Scientist: The target is a bacterial carbohydrate-binding protein, or possibly one domain of it: MKETTPDTGGGQDVGGIDSQDWIAFGNVQIPRTGTYLVEYRVATPNNNGKISLDINSGATVLGEIDVPNTGSFASYRTVSHVVQITAGTYQFGLYAVTGGFDLNWWKITQLY

The starting binder is an antibody Fv: VH: EVQLQQSGPELVKPGASVKMSCKASGYTFTDFTMHWVKQKPGQGLEWIGYIRPADGYTKYNEKFKGKATLTSDKSSSTAYMELSSLTSEDSAVYYCARRRSMDYWGQGTLVTVSA VL: DIVMTQSPATLSVTPGDRVSLSCRASQSIYSNLHWYRQKSHESPRLLIKYATRLESGIPSRFSGSGSGSDFTLSINSVEPEDVGVYYCQNTGDYPFTFGSGTKLEIK

Here is the predicted structure of the unmutated complex.
Amino acid sequence: MKETTPDTGGGQDVGGIDSQDWIAFGNVQIPRTGTYLVEYRVATPNNNGKISLDINSGATVLGEIDVPNTGSFASYRTVSHVVQITAGTYQFGLYAVTGGFDLNWWKITQLY
Amino acid sequence: EVQLQQSGPELVKPGASVKMSCKASGYTFTDFTMHWVKQKPGQGLEWIGYIRPADGYTKYNEKFKGKATLTSDKSSSTAYMELSSLTSEDSAVYYCARRRSMDYWGQGTLVTVSA
Amino acid sequence: DIVMTQSPATLSVTPGDRVSLSCRASQSIYSNLHWYRQKSHESPRLLIKYATRLESGIPSRFSGSGSGSDFTLSINSVEPEDVGVYYCQNTGDYPFTFGSGTKLEIK
Repeated sequence: MKETTPDTGGGQDVGGIDSQDWIAFGNVQIPRTGTYLVEYRVATPNNNGKISLDINSGATVLGEIDVPNTGSFASYRTVSHVVQITAGTYQFGLYAVTGGFDLNWWKITQLY
Repeated sequence: EVQLQQSGPELVKPGASVKMSCKASGYTFTDFTMHWVKQKPGQGLEWIGYIRPADGYTKYNEKFKGKATLTSDKSSSTAYMELSSLTSEDSAVYYCARRRSMDYWGQGTLVTVSA
Repeated sequence: DIVMTQSPATLSVTPGDRVSLSCRASQSIYSNLHWYRQKSHESPRLLIKYATRLESGIPSRFSGSGSGSDFTLSINSVEPEDVGVYYCQNTGDYPFTFGSGTKLEIK
């Protein structure tokens, strides 16, 4: 079930993310070893959010990214980082090292 | 020590409304979402929805839209749930629980709807 | 809604037994699954989060396994205080549905 979000154009919402929440997504097929762009659509008035992206239930951490202050929980921005991933099929985990943000969606795209 | 203290039992008539509370202590109230769960006597658990106390955002199980209204008061670190248009199907224990993995639960509020 | 199916409905055991409780989701929820125990006249208590992660303060005789749609809670040596109803909960998609529970009893 999905609810309308205050994000521009509406959409799906993973919801409010609390510190030390871990949310699994997968199984995602990564067809080629290489560099991937990971994007997160977030909203928060807080300055200290941080996401750690992992595979295989935390066995391998691919990278971390700070969640910036976006002005409010109604003001969404897309933030991104690049990570290296070996070809395979994975369950991805999004771990909130520090929460206090809303996550609308995330996306992974091959760059190289 | 994290604690969630819920308001006492309610005996109410069909058609009425009831508002119950969940007072949080031992942590920063606005740092975590608060979830609500229904348990009818001798039965399982139903997720009602959550509130984000920092800004009052709510998300509901569609089954409870129009039945439950979630609010909170940052100054008193208290979450509230109001149930409207009560029927015998609303007779249950109602719990508040912190965050989606529900690491702390209140003791429950018993609502009994009786003619 | 994702339906969470628990089996067996009731499990009667002797102290010291190893037991396994099953929880099955109607579609994949990956590892977004939590286990609770509810003792008589008490609120539920979190035991295992995200399918496999033992909550702080929970005895190590409890463990969780599985991902996707099939999950197991194991107790490697049941103790009398483990009596209660065990629930699994989906947080992979809204609404966050619970299973119907497994009642654990001592013979």

Where does it sit?

Colleague: The site covers the stretch from D13 to N27, mostly strand, with a loop at the acidic D18. Nearby are P45, F73, A74, Q91 and G100 to D102. Target residues have no prefix, while H: and L: mark the antibody's heavy and light chains, each numbered sequentially. Every structure and binding effect here is a computed prediction, with nothing measured.

Scientist: Take L:P95→N. This proline in CDR-L3 has no lasting contact with the target. What happens?

Colleague: The variant is predicted to bind worse, and its pose is uncertain. Lost contacts can't explain that, but proline restricts the backbone and may hold the loop in shape.

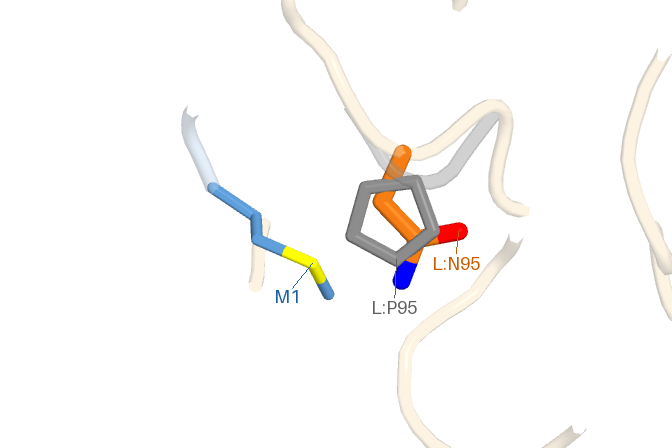
L:P95→N overlaid on the earlier pose near M1, with the old side chain gray, the new one orange and target residues blue. Throughout, dashed lines are the polar contacts of just the one model drawn; some don't hold up in repeat predictions, and the text doesn't count them.

Scientist: What about L:T91→Y, in the same loop? The threonine makes no stable contact either.

Colleague: Computed binding goes up, making this the best design so far. The tyrosine hydrogen-bonds to the backbone of W22, and L:Y50 gains a bond to the backbone of Q20. The longer side chain apparently reaches a strand that threonine cannot.

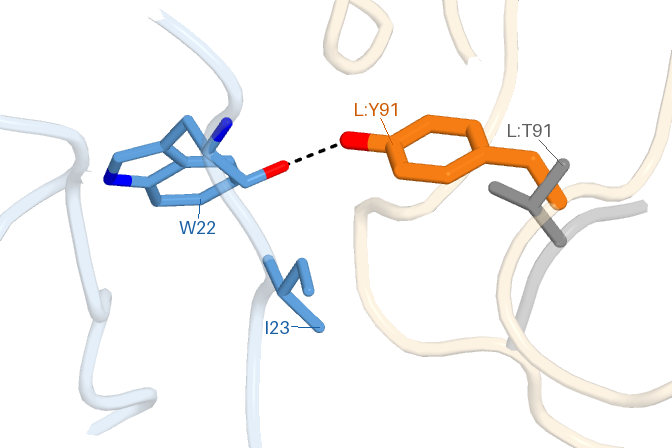
L:T91→Y beside W22 and I23.

Scientist: In CDR-H1, H:T33 rests against D18 and hydrogen-bonds to it through both backbone and side chain. How does H:T33→K fare?

Colleague: It is predicted to be severely damaging, and no reliable pose emerges. Lysine might seem a natural partner for aspartate, but it is probably too long for a spot where a short hydroxyl side chain fits closely.

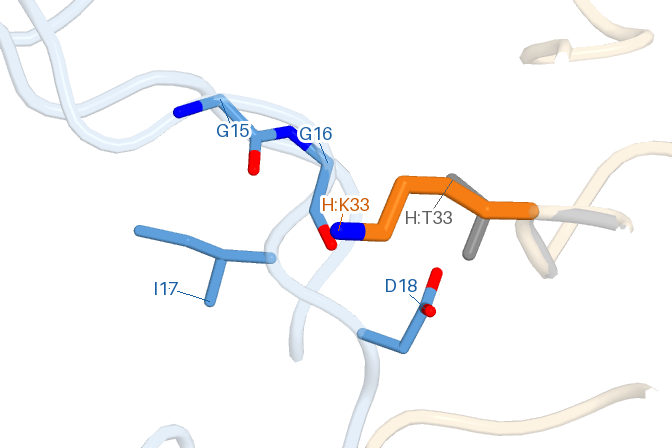
H:T33→K overlaid on the earlier pose, with G15 through D18.

Scientist: Consider H:F32→D + H:R100→S. The phenylalanine lies against D18, and the CDR-H3 arginine packs on D21 and forms a salt bridge with it.

Colleague: Computed binding falls sharply, with no convincing placement. Adding a negative charge and removing a positive one could both hurt beside these aspartates, though their effects can't be separated.

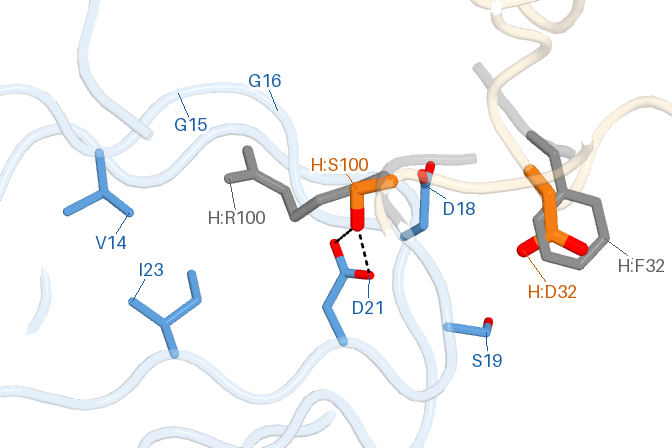
H:F32→D + H:R100→S, with target residues including D18 and D21.

Scientist: And L:Y91→G, at the tyrosine bonded to the W22 backbone?

Colleague: That is predicted to bind worse. Glycine makes no lasting contact, L:Y50 loses its bond to Q20, and L:Y30 leaves Q91, although L:R53 settles against W22. The tyrosine seems to support its neighbours' contacts as well as its own.

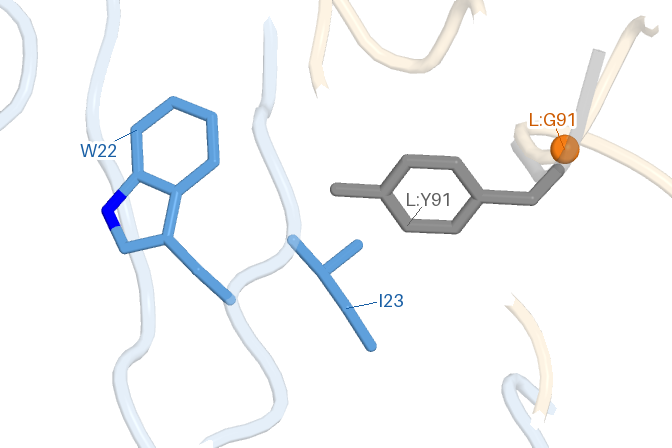
L:Y91→G near W22 and I23.

Scientist: H:R52 in CDR-H2 leans on F73 and makes a salt bridge with D102. What does H:R52→I do?

Colleague: The mutation is predicted to be tolerated, without gain, so the arginine stays. Isoleucine only grazes G16 and D102. That suggests the salt bridge contributes little overall, perhaps because pairing charges costs them their surrounding water.

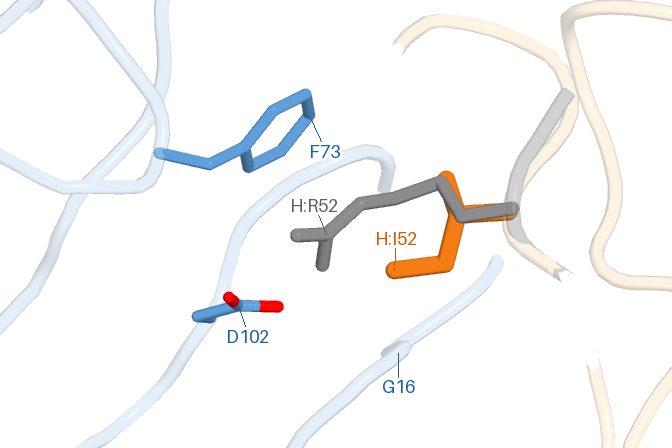
H:R52→I with G16, F73 and D102.

Scientist: How about H:R99→T? This CDR-H3 arginine packs against D18 and Q20, hydrogen-bonds to the S19 backbone and pairs with D21.

Colleague: The variant is predicted to bind far worse and cannot be placed with confidence. Threonine has neither the reach nor the charge, and this acidic loop probably calls for both.

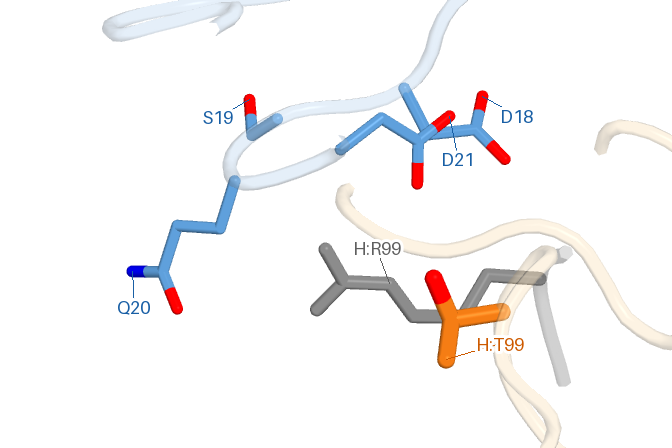
H:R99→T beside D18 through D21.

Scientist: Take H:R99→Y + L:S31→Y. Besides that same arginine, it changes a CDR-L1 serine that touches W22 and hydrogen-bonds to Q91 through backbone and side chain.

Colleague: The pair is predicted to be very damaging, leaving the pose unresolved. Losing the arginine could be enough, given the threonine result, so this says little about the serine's position.

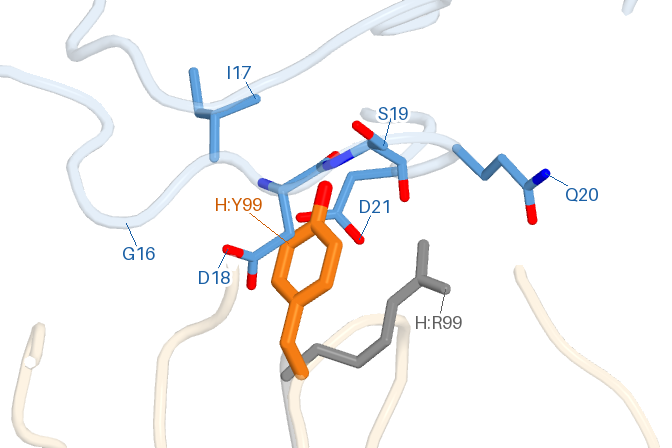
H:R99→Y overlaid on the earlier pose, with G16 through D21.

Scientist: What comes of L:G92→D? That CDR-L3 glycine only brushes M1.

Colleague: It is predicted to be advantageous and joins L:Y91 in the best design so far. The aspartate hydrogen-bonds to K2 through its own backbone, so its charge isn't an obvious explanation. Replacing flexible glycine may steady the loop.

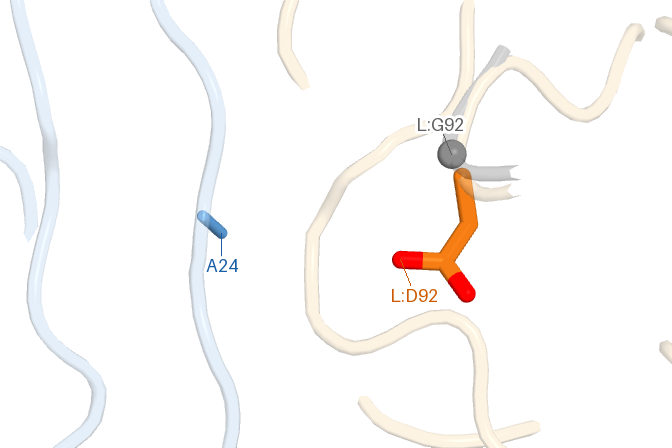
L:G92→D near A24.

Scientist: And H:D31→V, where the CDR-H1 aspartate makes only glancing contact with D18?

Colleague: Computed binding stays about level, and the mutation isn't kept. Valine is just as marginal a contact, so this position is probably too peripheral for its charge to matter much.

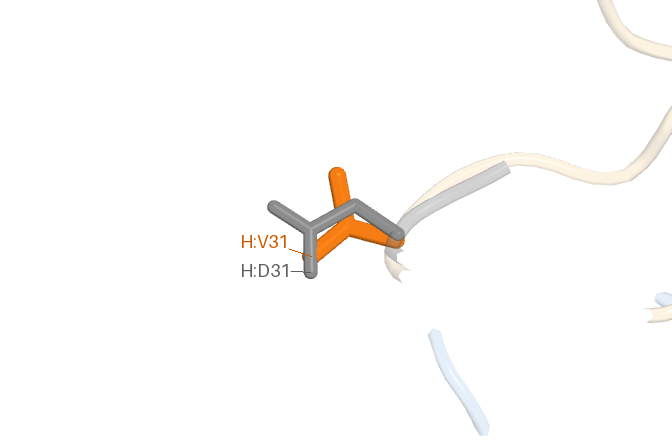
H:D31→V, with no target residue close enough to be drawn.

Scientist: Then L:D92→P, at the aspartate whose backbone bonds to K2?

Colleague: Proline is predicted to be tolerated, with no advantage, so aspartate remains. It has no steady target contact, and L:Y91 loses its packing on I23. The K2 bond therefore looks dispensable. Both residues are less flexible than glycine, which fits the idea of a steadier loop.

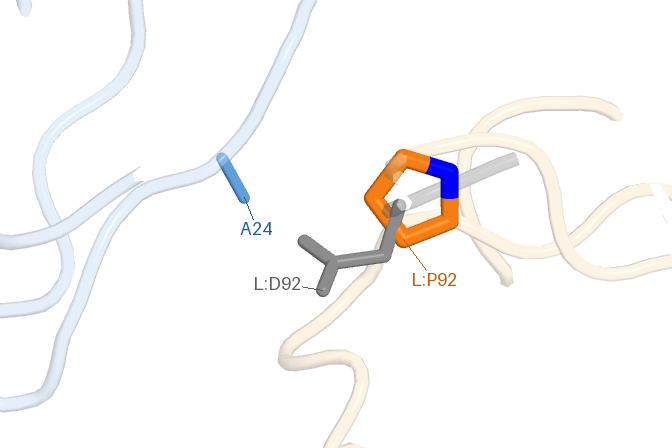
L:D92→P near A24.

Scientist: H:D55 sits against F73 from CDR-H2. What is the result of H:D55→W?

Colleague: Computed binding drops steeply. Yet the tryptophan packs on P45, S72 and F73, and H:R52 gains contacts with D18, G100 and F101. Meanwhile H:R99 loses Q20, and H:R100 its salt bridge with D21. The bulky ring may shift the antibody's seating, but the contacts alone don't account for so large a drop.

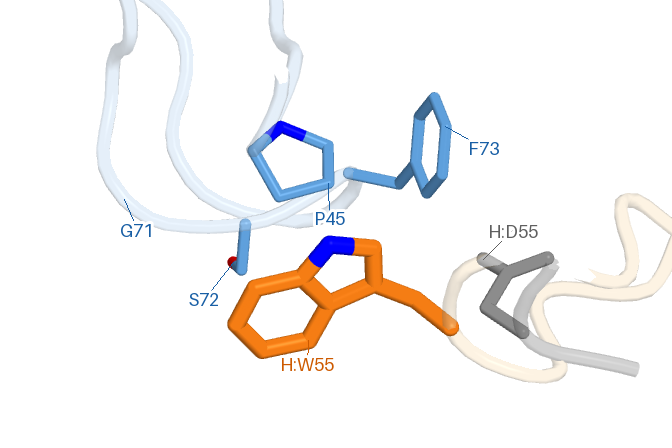
H:D55→W with P45, G71, S72 and F73.

Scientist: What about L:Y91→T, with L:D92 present? The tyrosine bonds to the W22 backbone and packs on I23.

Colleague: This reversion is predicted to bind worse. Threonine just skims M1, and the L:Y50 bond to Q20 disappears while L:R53 moves against W22. The pattern resembles glycine's, suggesting that small residues leave this space unfilled.

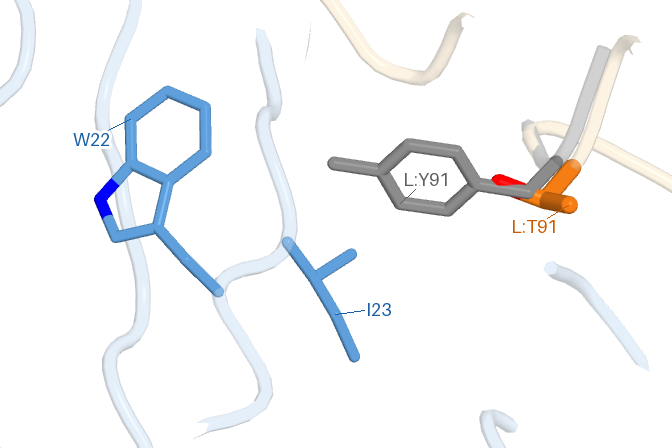
L:Y91→T beside W22 and I23.

Scientist: Consider H:F32→I + L:N32→T. The phenylalanine contacts D18, while the CDR-L1 asparagine lies against A24 and hydrogen-bonds to its backbone.

Colleague: Together they are predicted to be highly damaging, and the complex has no dependable pose. Both new side chains are shorter or branch closer to the backbone, which could spoil either contact. Neither can be blamed individually.

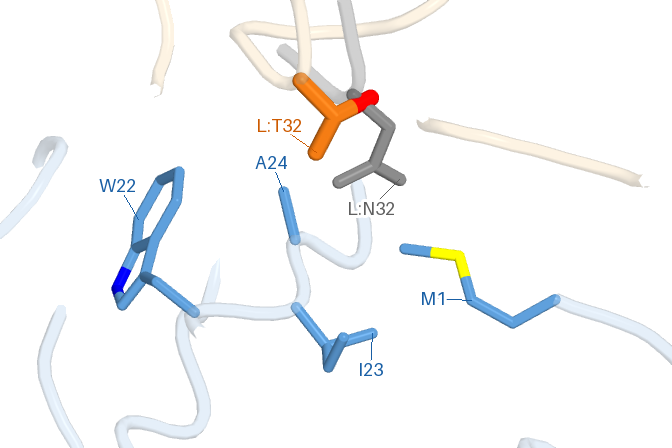
L:N32→T with M1 and W22 through A24.

Scientist: L:Y30, also in CDR-L1, lies across F25, G26 and Q91. How does L:Y30→R turn out?

Colleague: It is predicted to bind much worse. Arginine packs along A24 to G26 and bonds to the A24 backbone, but L:S31 loses its backbone bond to Q91 and L:Y91 comes off I23. A flat ring probably suits this surface better than a flexible, charged chain.

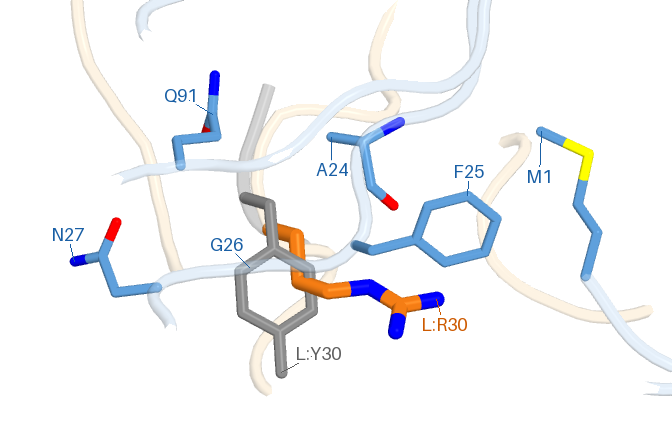
L:Y30→R with target residues including A24 through N27 and Q91.

Scientist: And H:R52→F + L:Y91→W? The arginine contacts F73 and D102, and the tyrosine W22 and I23.

Colleague: Computed binding goes far down, with no trustworthy pose. Since isoleucine can replace the arginine, suspicion falls on the tryptophan, which is bulkier than tyrosine and lacks its hydroxyl. Still, neither mutation is seen alone.

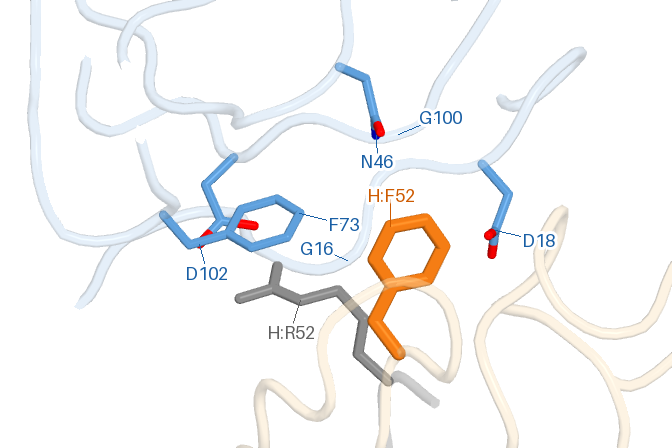
H:R52→F with target residues including G16, F73, G100 and D102.

Scientist: What does L:N32→I do, at the asparagine that touches A24 and bonds to its backbone?

Colleague: It is predicted to be severely damaging, and the binding geometry becomes unclear. Isoleucine is similar in size but has no side-chain hydrogen-bonding group, so it may bury the target's backbone without a partner. Its branching could also crowd the site, as threonine's might.

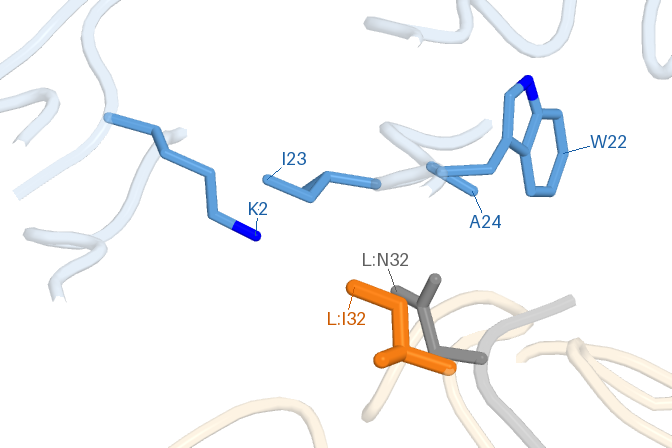
L:N32→I with K2 and W22 through A24.

Scientist: Take H:R52→W + L:D92→G. The arginine meets F73 and D102, and the aspartate's backbone bonds to K2.

Colleague: The pair is predicted to be advantageous and becomes the best design so far. Tryptophan packs among G16, I17, F73, G100 and F101 and hydrogen-bonds to D102, while glycine makes no stable contact. H:Y57 gains F73 and H:R100 gains bonds to V14 and D18, though H:T33 leaves G16 and H:R99 leaves Q20.

Only the tryptophan distinguishes this variant from the earlier L:T91→Y design, which it surpasses, so it earns the credit. Its broad ring probably fills the patch while its NH keeps a polar link to D102.

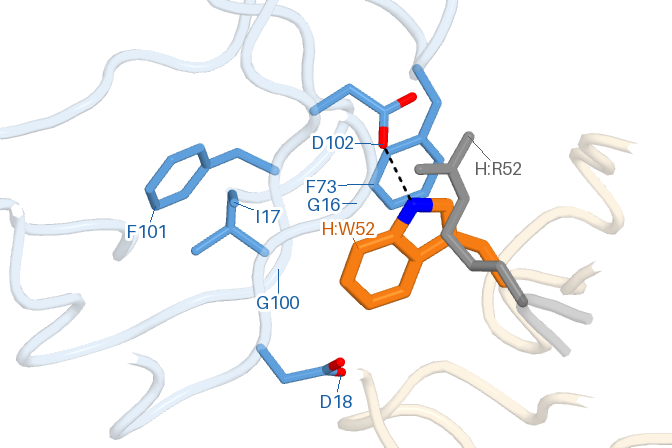
H:R52→W with G16 through D18, F73 and G100 through D102.

Scientist: Which design is best overall?

Colleague: That one, which differs from the start by H:R52→W + L:T91→Y. It is predicted to bind far better than the starting antibody, with moderate confidence in the modelled interface.

Its sequence is: VH: EVQLQQSGPELVKPGASVKMSCKASGYTFTDFTMHWVKQKPGQGLEWIGYIWPADGYTKYNEKFKGKATLTSDKSSSTAYMELSSLTSEDSAVYYCARRRSMDYWGQGTLVTVSA VL: DIVMTQSPATLSVTPGDRVSLSCRASQSIYSNLHWYRQKSHESPRLLIKYATRLESGIPSRFSGSGSGSDFTLSINSVEPEDVGVYYCQNYGDYPFTFGSGTKLEIK

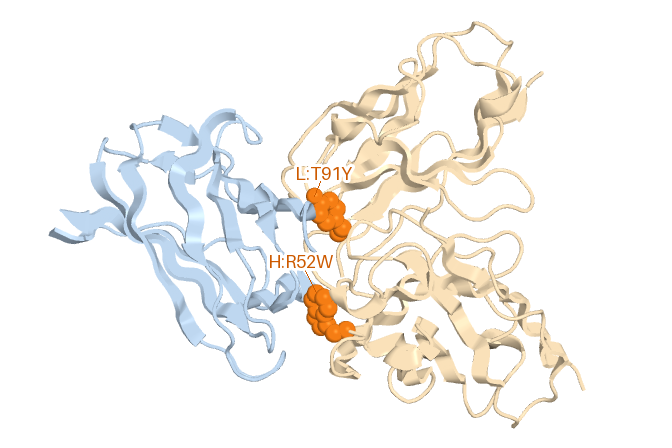
The final complex, with the target pale blue, the binder pale orange and side chains that differ from the start as orange spheres.

Scientist: So what does this target want from a binder?

Colleague: At the acidic loop, the predictions favor a short hydroxyl side chain at H:T33 for D18 and a long, positive one at H:R99 for D21. H:F32 and H:R100 also contact this region and seem worth keeping, though they change only in paired variants.

Along W22 to G26, they favor hydrogen bonds to the target's backbone from the tyrosine at L:Y91 and the amide of L:N32, with a flat ring at L:Y30. Between G16, F73 and D102, they favor H:W52, a large aromatic that can also donate a hydrogen bond.

H:D31 appears permissive, and aspartate or proline at L:92 may help, although neither is combined with H:W52. The predictions argue against lysine at H:33, small residues at L:91, isoleucine at L:32, arginine at L:30, tryptophan at H:55 and giving up H:R99 or L:P95. Extra contacts alone are no guarantee of better computed binding.